Scientist: The target is a surface-adhesin protein E-like domain-containing protein from Brevundimonas: MRTRYRLNTLAAMSGALALAGPVSAQEAVPPAPAPPESSTQTPAPAGSDWWVFSRSDQRGYLIDVNSIARTGDELTVTIARVPRQGDPTDYSHTRDVFGIRCAARETHVDQAMDVFEDGEPTEAYATGEPWEAIRPGSLDEGARVIACEDRRPPGPSYPSVNAWIDAGRP

The starting design is an 82-residue minibinder: MEIEEFEFKNTEEMENDEEMKKVPGFPGVADRIKEGLKKGIFVFEIFLINEEGEYFFLHIEIEKLSKESFKVKLTKLTEEDL

Where do they meet?

Colleague: The binder's second strand pairs with the target's F53 to D57 stretch. Neighboring parts reach the target's loops around P136 and P154 and the helix carrying V145, while the binder's first strand lies along the target's N-terminus. All structures and binding effects here are computed, not measured.

Scientist: Each mutant is compared with the parent, the best design so far. What do I49D and D81I do together?

Colleague: They reduce predicted binding. Binder I49, on the second strand, rests against target V145, while loop residue D81 has no lasting contact. A carboxylate probably suits that hydrophobic spot poorly, but the mutant has no reliable bound structure, and either edit could be responsible.

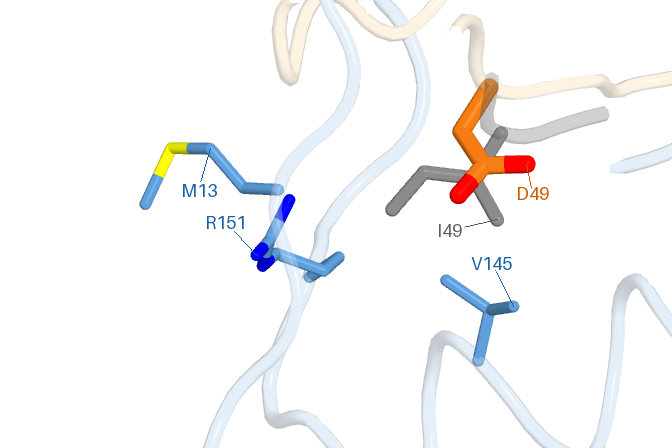
I49D near target M13, V145 and R151, with the old side chain gray, the new one orange and target residues blue. Here and below, any dashes link polar atoms that lie close in one sampled model; the text goes by what most predictions agree on, which may be fewer bonds.

Scientist: What about G28T with E79Y?

Colleague: The pair is predicted to destabilize the complex. Binder G28, in the third helix, shares a backbone hydrogen bond with target P136, and binder loop residue E79 leans on target P154. A branched threonine may hinder that close backbone approach, though the mutant's placement is too uncertain to tell.

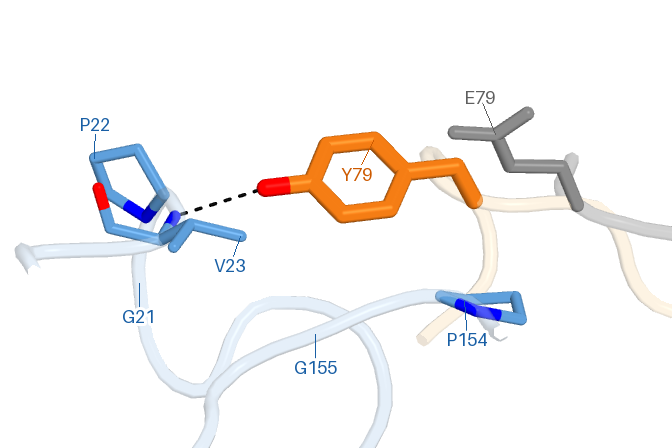
E79Y with target G21, P22, V23, P154 and G155.

Scientist: And R32Q, in that same helix?

Colleague: Predicted binding is essentially unchanged. The arginine only grazes target S54 and G137 to L139, whereas glutamine hydrogen-bonds to the G137 backbone. One modest polar interaction seems to replace another, and the parent keeps arginine.

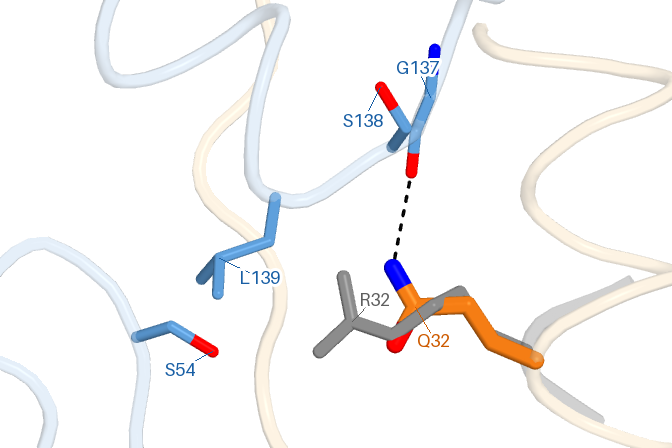
R32Q with target S54, G137, S138 and L139.

Scientist: How does G28W with I41N fare?

Colleague: Predicted binding is sharply reduced, and no dependable bound arrangement emerges. Tryptophan may crowd the spot where glycine meets target P136, while asparagine may weaken the packing of binder loop residue I41 against target Q58. Both mutants that enlarge G28 do worse, but each has a second edit.

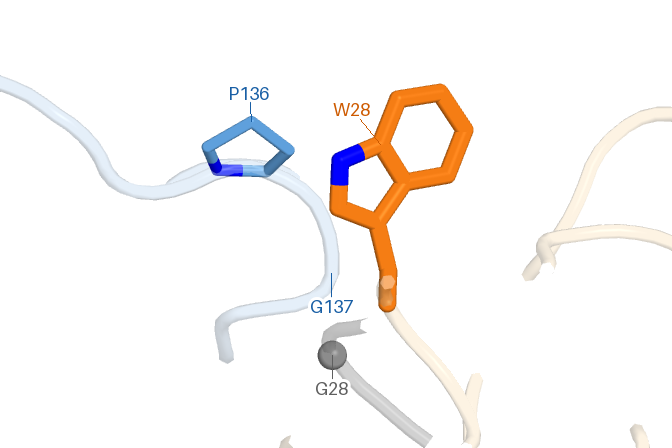
G28W beside target P136 and G137.

Scientist: What happens with E7K and F57W?

Colleague: Predicted binding stays about level, so neither is kept. Binder position 7 holds target M1 through its backbone, which lysine does equally well. On the third strand, tryptophan retains target F53 but swaps P153 and P154 for V52 and S54. Binder D17 also gains a salt bridge to target R2, and binder L48 meets target G137, with no clear net benefit.

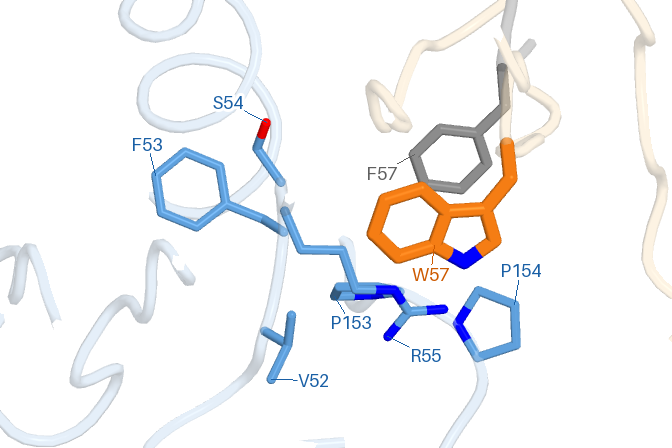
F57W among target V52, F53, S54, R55, P153 and P154.

Scientist: What does F44L do on the second strand?

Colleague: It improves predicted binding, and this mutant becomes the parent. Both side chains sit against target S56, but the binder shifts, and its F42 and V43 gain backbone hydrogen bonds to target D57. The smaller leucine may let the strand settle more snugly.

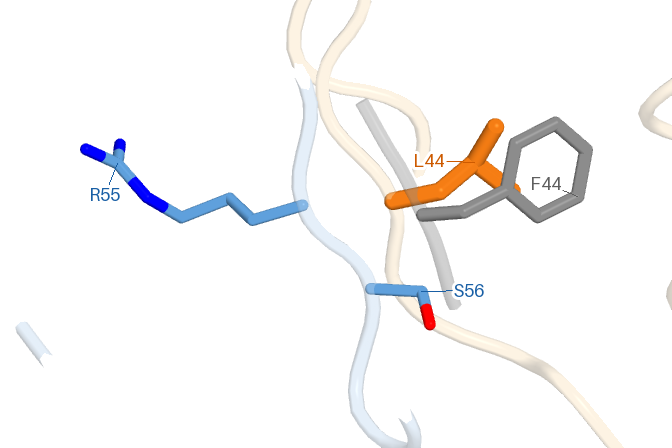
F44L beside target R55 and S56.

Scientist: And F42K with N50D?

Colleague: Together they are predicted to stabilize the complex, and both carry forward. Binder loop position 42 keeps its backbone hydrogen bond to target D57, and strand position 50 has no steady contact either way. As the binder moves, its I41 meets target S56 and its I49 meets target V145, while its V43 loses a hydrogen bond to target D57. Better packing may explain the gain, but neither edit can be credited alone.

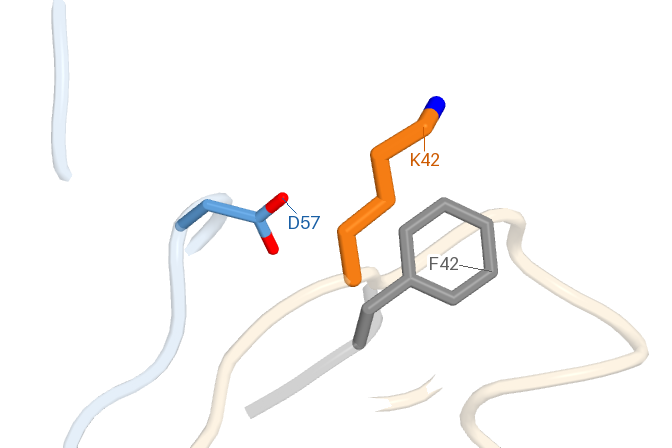
F42K next to target D57.

Scientist: What comes of F26L with R32I?

Colleague: Predicted binding is greatly reduced. In this parent, binder R32 hydrogen-bonds to target S54. Isoleucine's side chain cannot, and merely skims target G137. Binder loop position 26 loses its faint touch on target P136, and the binder shifts, giving up first-strand contacts with target Y5 and R6. Since glutamine is tolerated in an earlier parent, position 32 may prefer a polar group, though F26L could contribute.

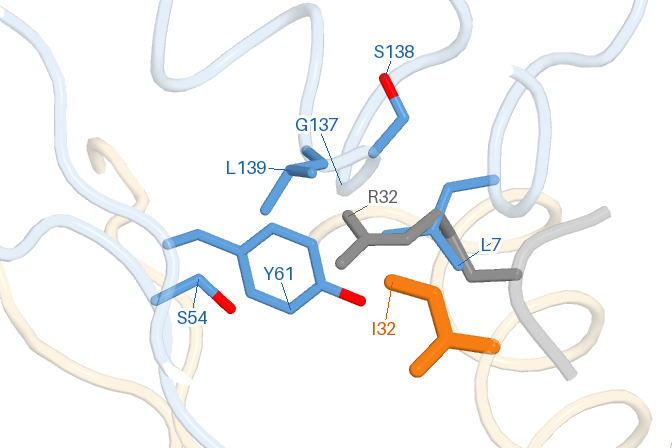
R32I with target L7, S54, Y61, G137, S138 and L139.

Scientist: How about F47V, on the second strand?

Colleague: It is predicted to destabilize the complex strongly. The phenylalanine nestles among target F53, I146, R152 and P153. Valine keeps the backbone hydrogen bond and packing with F53 but reaches none of the others, probably leaving the pocket underfilled. The repositioned binder gains contacts from its G53 to target R151 and its Y55 to target R152, which do not compensate.

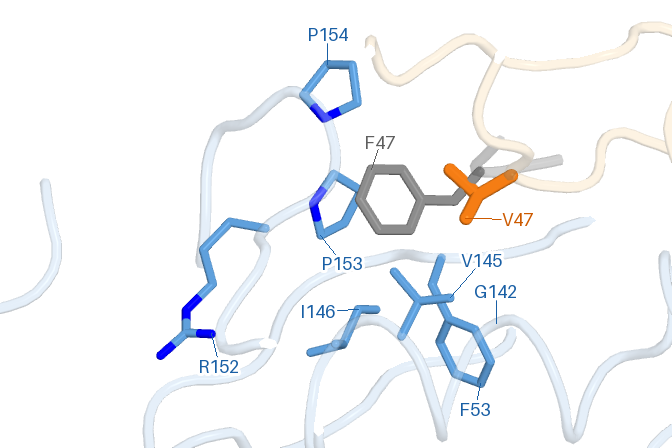
F47V among target F53, G142, V145, I146, R152, P153 and P154.

Scientist: What about E2M, on the first strand?

Colleague: Predicted binding hardly changes, and the parent stands. A salt bridge to target R6 gives way to glancing contacts with R6, L7 and N8, and binder I3 comes off target Y5. That salt bridge apparently contributes little.

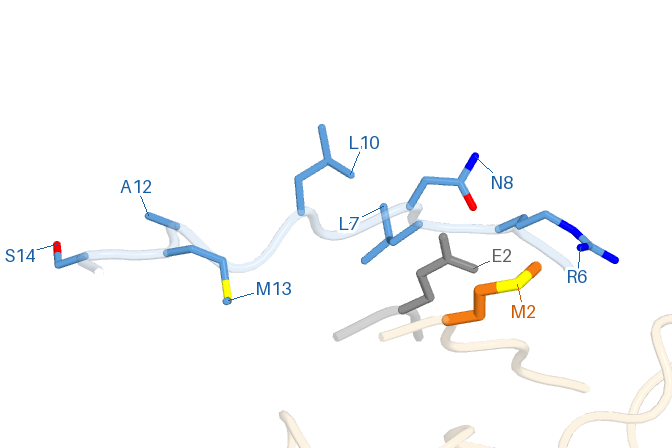
E2M with target R6, L7, N8, L10, A12, M13 and S14.

Scientist: And the charge reversal E4K?

Colleague: It leaves predicted binding much the same and is not retained. Neither side chain engages the target consistently here. The binder shifts and its first strand loses contacts with target Y5 and R6, suggesting that these are dispensable.

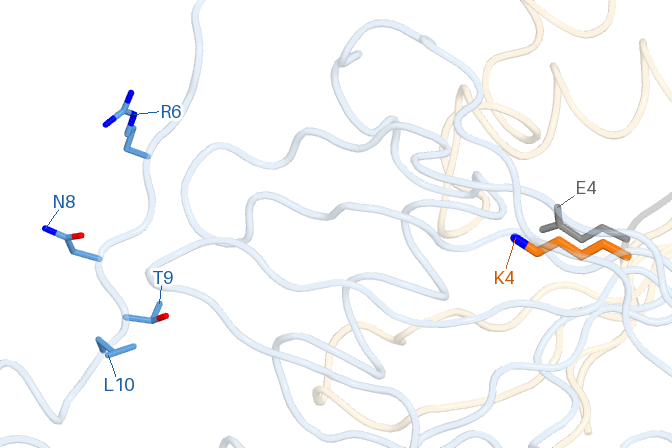
E4K with target R6, N8, T9 and L10.

Scientist: What does D31E do in the third helix?

Colleague: Predicted binding is reduced. Both acids form a salt bridge with target R135, but binder P27 no longer rests on target P136. Accommodating the extra methylene may disturb the fit against this target loop.

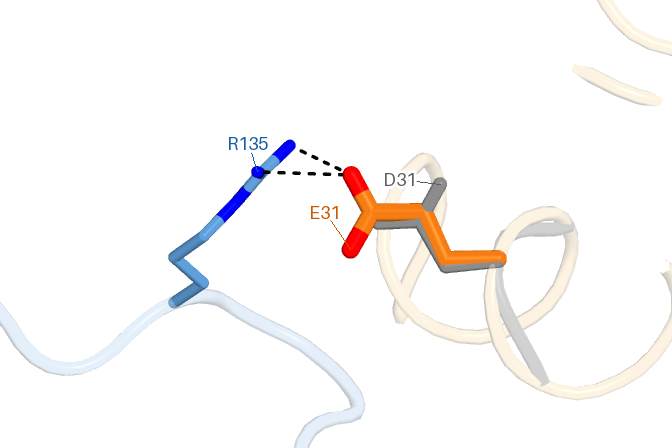
D31E and target R135, with the old binder laid onto the new pose.

Scientist: How does Y55G fare on the third strand?

Colleague: Predicted binding is greatly improved, making this mutant the parent. The tyrosine lies against target V145 and R151 and hydrogen-bonds to E149, whereas glycine only brushes target R151 and P154. Yet the binder resettles so that its F47 and I49 pack against target R151 and its G53 makes a backbone hydrogen bond there, while first-strand contacts with target Y5 and R6 disappear. The ring may have been obstructing a better fit for its neighbors.

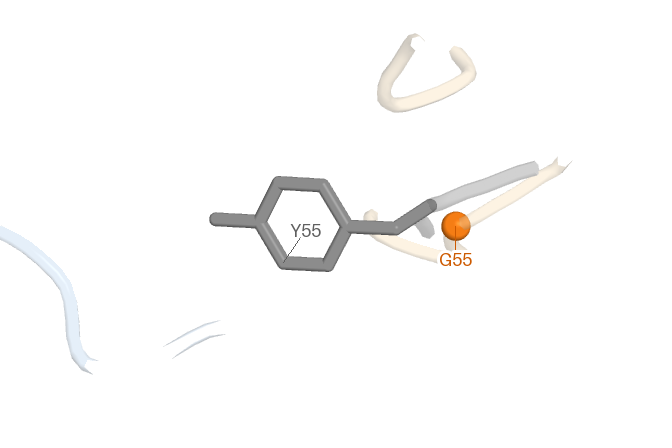
Y55G, with the old binder laid onto the new pose and no target residue near enough to draw.

Scientist: What about E5S with G40H?

Colleague: There is little change in predicted binding, so the parent remains. The binder moves, and its S5 pairs backbones with target T3, where E5 has no stable contact. Binder loop position 40 only skirts target D57 and Q58 with either residue. Again, first-strand contacts seem to count for little.

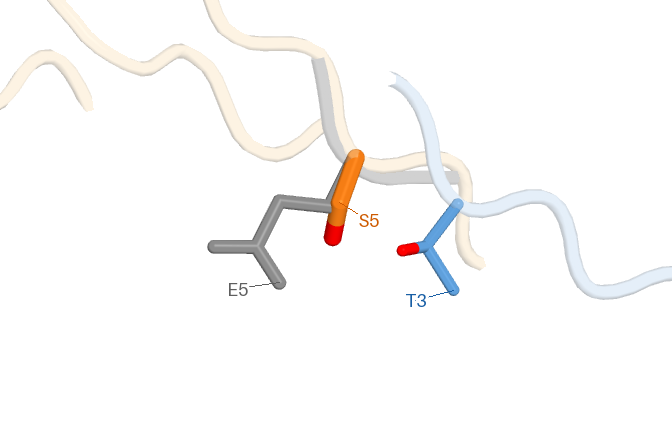
E5S and target T3, with the old binder superimposed on the new pose.

Scientist: And K9I, in the loop after that strand?

Colleague: Predicted binding is about the same, and the edit is dropped. Neither residue holds a contact with the target. The shifted binder gains salt bridges from its E4 and E19 to target R4, without evident benefit.

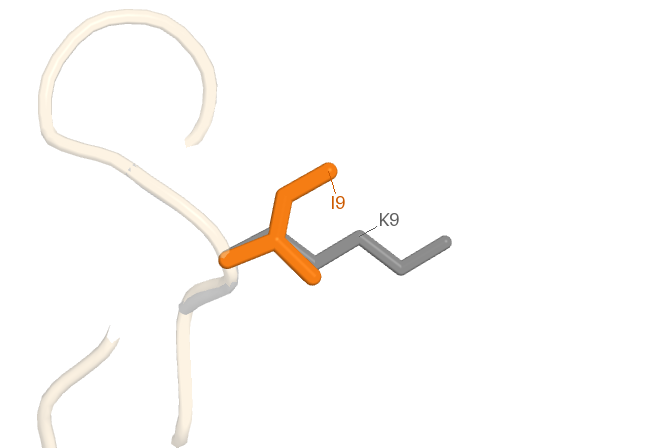
K9I, with the old binder superimposed on the new pose and no target residue close enough to show.

Scientist: Which design is best overall?

Colleague: The one carrying F42K, F44L, N50D and Y55G, with a confidently modelled interface and predicted binding much improved over the start: MEIEEFEFKNTEEMENDEEMKKVPGFPGVADRIKEGLKKGIKVLEIFLIDEEGEGFFLHIEIEKLSKESFKVKLTKLTEEDL

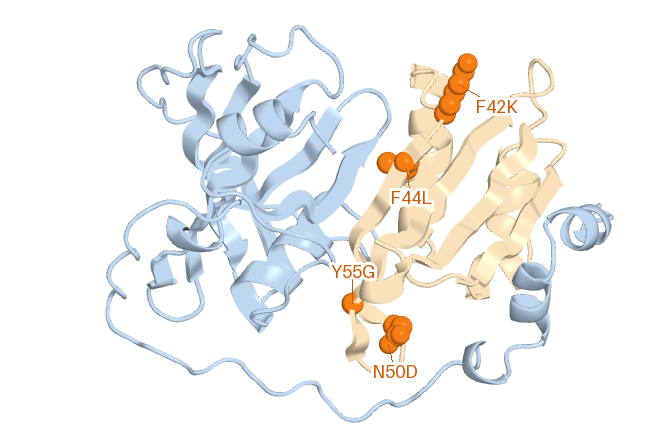
The final complex, with the target pale blue, the binder pale orange and side chains that differ from the start as orange spheres.

Scientist: So what does this target want from a binder?

Colleague: The predictions favor a strand whose V43, E45 and F47 pair backbones with target D57, R55 and F53, with binder E45 also forming a salt bridge to target R55. Binder position 47 needs a large hydrophobic side chain, with phenylalanine far ahead of valine, and is flanked by nonpolar I49 and F57. Nearby, less bulk is favored: leucine at binder position 44 and especially glycine at 55. Binder K42 and D50 are supported only as a pair.

In the binder's helix, the predictions prefer aspartate to glutamate at 31, facing target R135. Less certainly, because those edits come in pairs, they argue against bulk at binder position 28, a hydrophobic residue at 32 and an acid at 49. Extra contacts with the target's N-terminus offer little predicted gain.